# Reading a minibinder's interface with a clostridial phosphodiesterase

A phenylalanine sits on a strand of our target, the RNA 2',3'-cyclic phosphodiesterase from Clostridia, with a tryptophan nearby and several arginines around the site. A 76-residue minibinder meets this surface mainly with its second helix. Every structure and outcome here is computed rather than measured.

Target: MRLFVAVLLSEPMRQALLDTMAQMRAQGARGNFTRKENLHVTLAFLGETDAQGCVRAKRALDACAASCAPIPLQLGQAGRFGALWWAGLQNSAPLQALAQSAQNALRAEGFVLENRSFVPHITLARQVSAPTPLRLAVPSASCTAGRVSLMRSDRVNGVLRYTEIYAPSLSKAL

Starting binder: GYIIRLRYKGKSAIVRLSKKGVSISGDAKAFKKLLEDAIDENLDDLNPDLLLNILLDEKEYFADEDPDFSMTVTEV

Predicted complex (target, then binder):
């Protein structure tokens, strides 16, 4: 099974991103827009993982969740990378610390992860074309993330589906 | 910055991510779908860490379609 670790978004944040996609469409953009239910921030990729790896991943998330308190999320502005459009997160130091904790716990369970600075983003659309340069204003939205999620990636009849298979609560005692 | 080595069905390419831009050498056309024409000089944000994080998401997005695909990353 293909697994990754993520933070999921509140309904108001998802709606703000859908409004951003509506701005893109109103400006004539075409492409593969991310489905509402697939919006997320990836913390780590595990790739193809067997049943024993899944047990290790769940154990890592338990350790991460026990060591972290709930964190603020705040939407930033949109940008692009070629034909891919993304939304950023601002004031993201707490999210970066959570990602580091998750990655450390996964490495302690034997996962090999790329060594890189974590910079959070949310993919909005792929293979985007538009008649003129897009001008986007991401609506303000914030929430408190209270869990870290183990996600399974599947394609069902060509449709990408992400399933939350395990999600311990961020429960650090203060 | 980063050096990203791509392999697919005997073809290979090297992608370089830096604050000065994105470049690709080798069999660029073989990897065009993955890169989404990302080798465009007019990128809105040339933060190489962000671009690497995006490319790692794209690796996962495409891994289900093509098991012969591989990506390795070296920080430089």

Each variant changes the binder and is compared with the working design, the best one up to that point.

## 1. I54->E

What does I54->E do to predicted affinity? It lowers it sharply. From the second helix, I54 packs against target F81, L84, W86 and H121. With glutamate, no reliable bound structure emerges, probably because burying a charge among those side chains is costly.

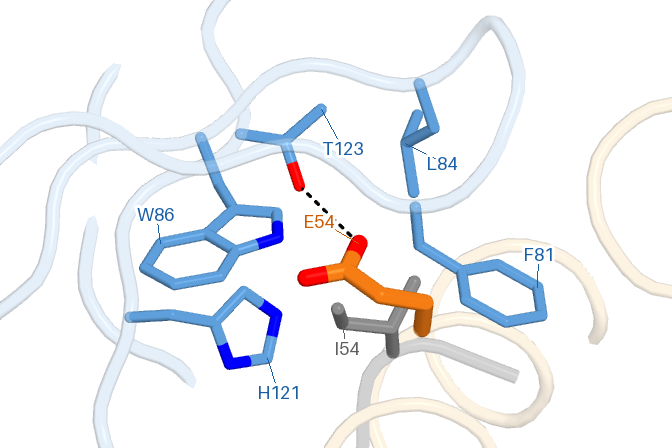
I54->E beside target F81, L84, W86 and H121, with the old side chain gray, the new one orange and target residues blue. Dashes in these pictures mark polar contacts in a single prediction; the text goes by what most predictions agree on, which may be fewer bonds.

## 2. L56->K

Would L56->K be a step backward? Yes, predicted binding worsens. The helix leucine lies against target F45, E114 and R116. Lysine only grazes F45 and E114, and binder N53 loses its hydrogen bond to R116, whose positive charge may repel the newcomer.

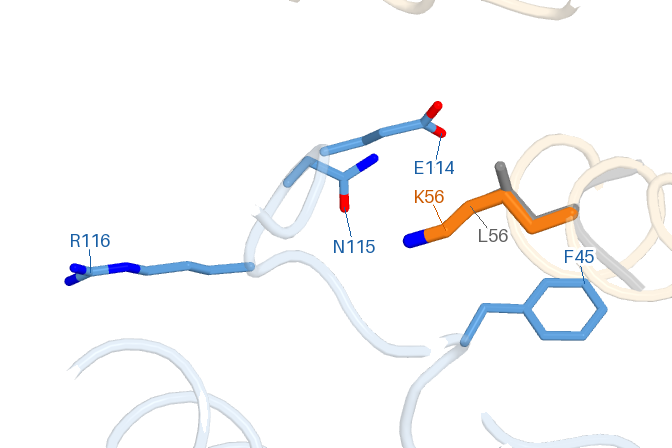
L56->K with target F45, E114 and R116.

## 3. A38->S

Is modelled binding better after A38->S, or not? It is about the same. Serine keeps this loop position against target F81 and adds a hydrogen bond to the G82 backbone, while contacts elsewhere come and go. An extra hydrogen bond need not bring a gain, and alanine stays.

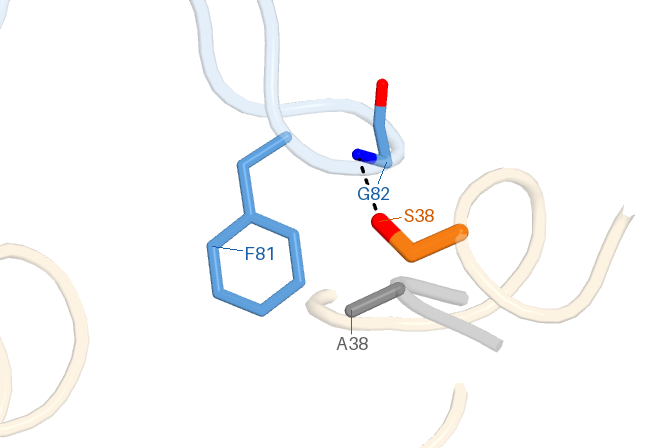
A38->S with target F81 and G82.

## 4. F62->Y

How does F62->Y affect computed affinity? It raises it. The helix phenylalanine has no consistent partner, whereas tyrosine brushes target R126 and Q127, and binder N53 now packs against R116. The hydroxyl may suit that polar edge, though such light contact explains little. Y62 joins the working design.

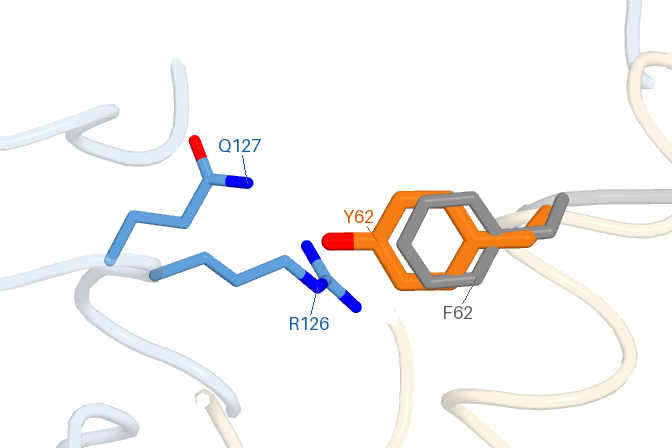
F62->Y with target R126 and Q127.

## 5. Y62->S

Would Y62->S set the binder back? Yes, binding is expected to weaken. Serine loses the light contact with target R126 and Q127. A hydroxyl alone is evidently not enough; it may need the ring to carry it within reach.

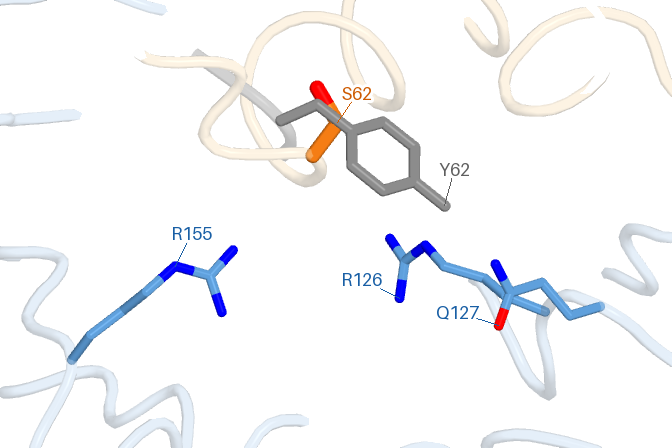
Y62->S with target R126, Q127 and R155.

## 6. I54->L

Does I54->L leave predicted binding better, or not? Not better; essentially unchanged. Leucine meets the same target residues, F81, L84, W86 and H121. Set beside the glutamate result, this suggests that hydrophobic character matters more here than exact branching. We keep isoleucine.

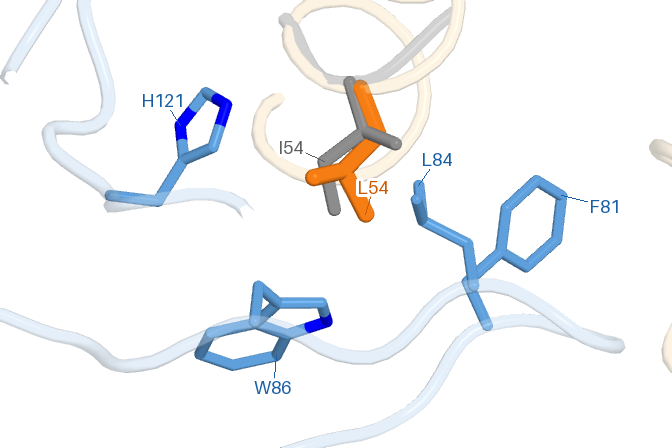
I54->L with target F81, L84, W86 and H121.

## 7. L50->K

What does L50->K do to expected affinity? It cuts it severely. Early in the second helix, L50 rests on target W86, V119 and H121. Lysine yields no trustworthy complex, plausibly because its charged tip must shed water to occupy this largely nonpolar patch.

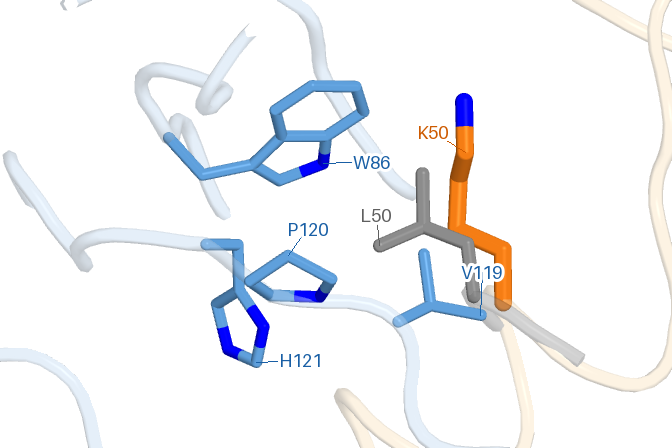
L50->K with target W86, V119 and H121.

## 8. E60->D

Is E60->D a step backward? Yes, modelled binding declines. The helix glutamate forms a salt bridge with target R2 and lies against F45. Aspartate, one carbon shorter, only skims R2 and F4. Binder D64 picks up a bridge to R2, but E65 loses its own to R155. Reach appears to matter even when charge is preserved.

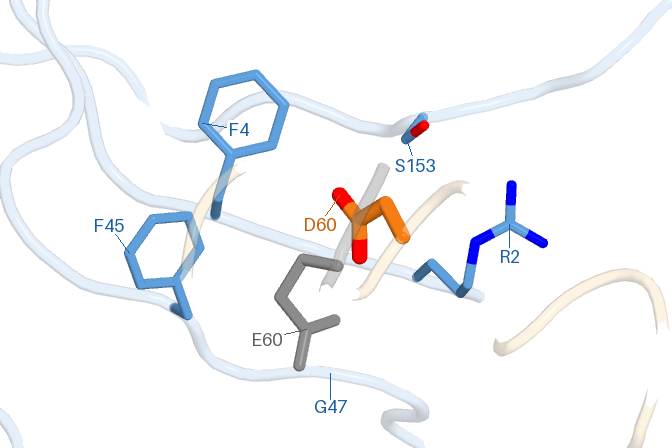
E60->D with target R2, F4 and F45.

## 9. Y2->W

Is predicted binding better after Y2->W, or not? It is worse. On the binder's first strand, Y2 just brushes target S117. Tryptophan packs against N115 and R116, but binder N53 stops packing against R116. Perhaps the larger ring gains its contact at a neighbor's expense.

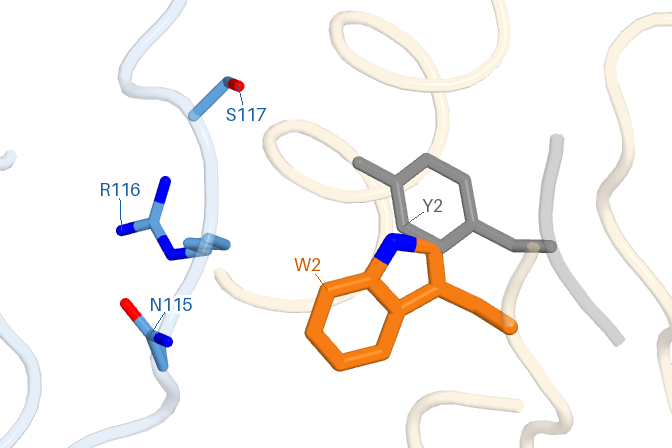
Y2->W with target N115, R116 and S117.

## 10. L51->T

What happens to computed affinity with L51->T? It falls steeply. The helix leucine presses on target F81, and with threonine the binder finds no dependable placement. Being shorter, more polar and less suited to helices, threonine could harm both packing and fold.

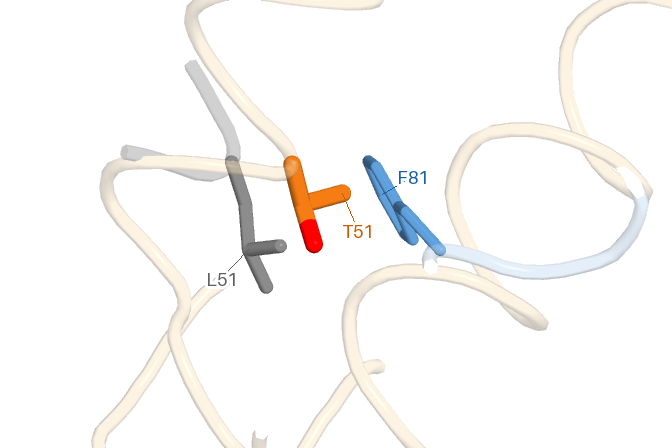
L51->T near target F81, with the variant overlaid on the earlier design's pose.

## 11. D49->F

Would D49->F be a step backward? Yes, a large one in predicted binding. Both side chains lie against target S117, and binder Y2 even gains a hydrogen bond to that residue's backbone. The contacts do not explain the loss. Aspartate often stabilizes the start of a helix, which might be its role here.

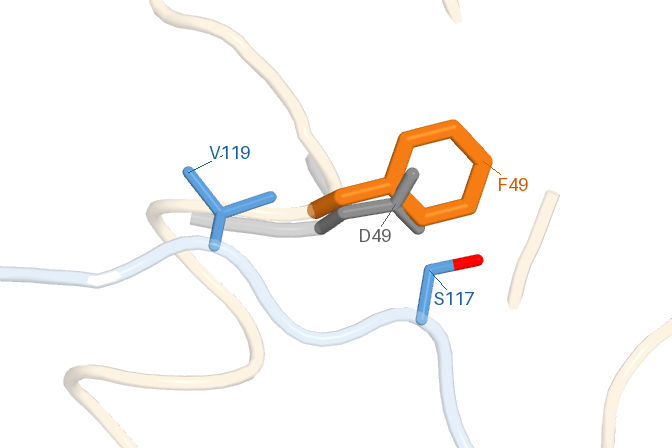
D49->F with target S117 and V119.

## 12. E60->A

Is binding expected to be better after E60->A, or not? No, worse. Alanine still touches target F45, and its backbone hydrogen-bonds to R2, but the salt bridge from this position is gone. Binder D64 again pairs with R2, while Y61 loses its backbone bond to R155. Together with aspartate, this suggests a need for both length and negative charge.

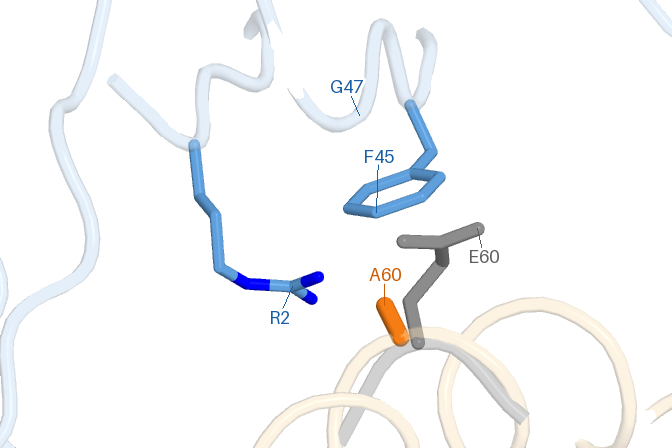
E60->A with target R2, F45 and G47.

## 13. L50->Q

What does L50->Q do to modelled affinity? It lowers it drastically. No convincing complex remains once glutamine replaces the leucine against target W86, V119 and H121. Glutamine is neutral, so lysine's charge is probably not the whole story: this patch seems to disfavor polar side chains more generally.

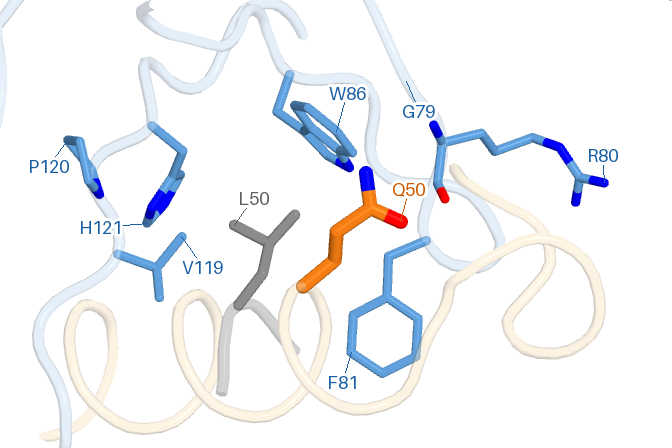
L50->Q near target W86, V119 and H121, with the variant overlaid on the earlier design's pose.

## 14. E58->I

Would E58->I move the binder backward? No, the prediction is a step forward. The helix glutamate touches target L84 and forms a salt bridge with R126. Isoleucine gives up the bridge and packs against F81 and L84, while binder E36 settles against L84 and R126. Extending the hydrophobic cluster seems worth more than that ion pair. I58 is carried forward.

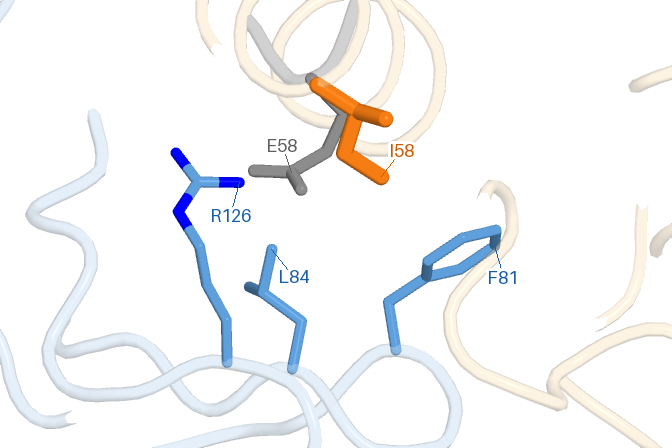
E58->I with target F81, L84 and R126.

## 15. L52->Y

Is computed binding better after L52->Y, or not? It is far worse. The helix leucine lies against target R116, and tyrosine leaves the binding arrangement uncertain. The bulky ring may crowd that target loop or the binder's own fold.

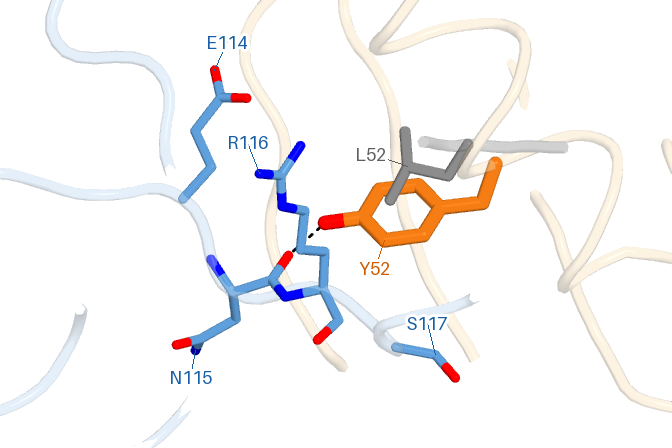
L52->Y with target E114, N115, R116 and S117.

## 16. D37->G

What does D37->G do to predicted affinity? It increases it. Either residue only grazes target G82, so direct contact offers no explanation. Elsewhere, binder E36 trades packing on A83 and L84 for a salt bridge with R126, and binder L46 and L50 reach F81. Glycine may let this loop settle differently, and the working design adopts it.

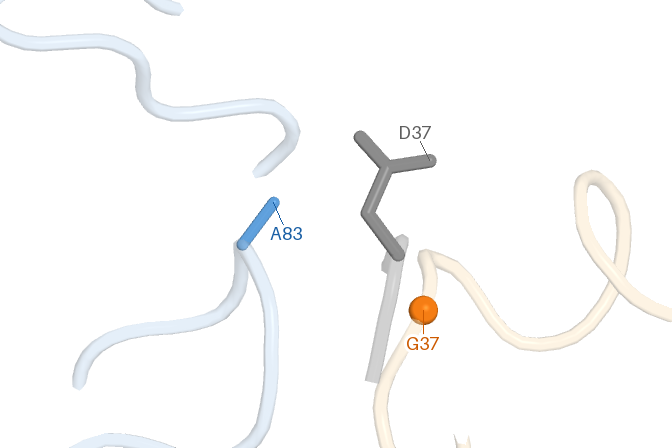
D37->G beside target A83.

## 17. N53->E

Would N53->E be a step backward? No, modelled binding advances. The helix asparagine hydrogen-bonds to target R116 and the S117 backbone. Glutamate forms a salt bridge with R116 and packs against it and F118, so charge and length likely both help. The gain comes even though the previous variant's new contacts with R126 and F81 disappear. E53 is retained.

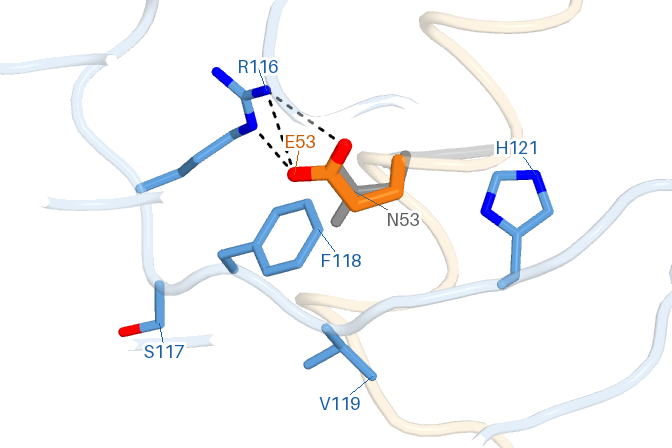
N53->E with target R116, S117 and F118.

## 18. Y61->I

Is predicted binding better after Y61->I, or not? It is weaker. Late in the helix, tyrosine hydrogen-bonds to target N32 and packs against R126 and L160. Isoleucine keeps the R126 contact and a backbone bond to R155 but misses N32 and L160, and binder D57 loses its salt bridge to R126. The long ring and hydroxyl seem to suit this mixed surface, so Y61 stays.

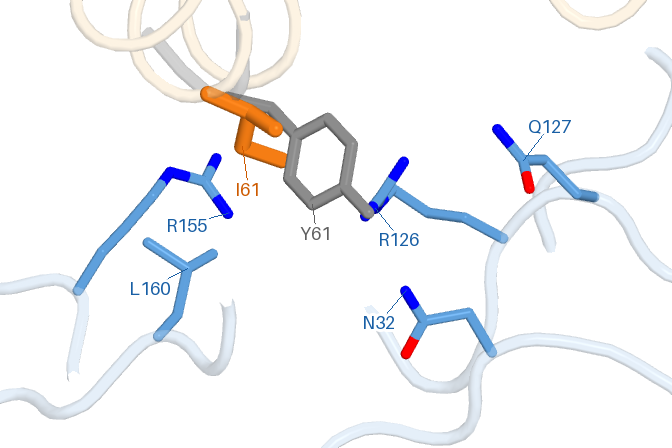
Y61->I with target N32, R126, R155 and L160.

## What does this target want?

The best design carries D37->G + N53->E + E58->I + F62->Y. It is predicted to bind far better than the starting binder, with a confidently modelled interface.

Final binder: GYIIRLRYKGKSAIVRLSKKGVSISGDAKAFKKLLEGAIDENLDDLNPDLLLEILLDIKEYYADEDPDFSMTVTEV

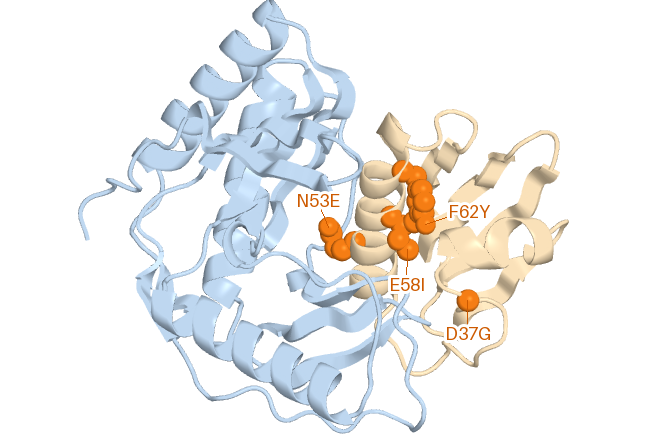
The final complex, with the target pale blue, the binder pale orange and side chains that differ from the start as orange spheres.

The predictions favor a hydrophobic helix face against target F81, L84, W86, V119 and H121: leucine at binder positions 50 and 51, isoleucine or leucine at 54, and isoleucine at 58. Beside it, they favor keeping binder L52 and L56 against target R116.

Around that core, they prefer binder glutamates at 53 and 60, long enough to pair with target R116 and R2. Tyrosines suit binder positions 61 and 62, near target R126. Glycine at 37 and aspartate at 49 are also favored, for less certain reasons.

They argue against polar or charged side chains at binder positions 50, 51, 54 and 56, shorter ones at 60, 61 and 62, and the bulkier aromatic replacements tried at 2, 49 and 52.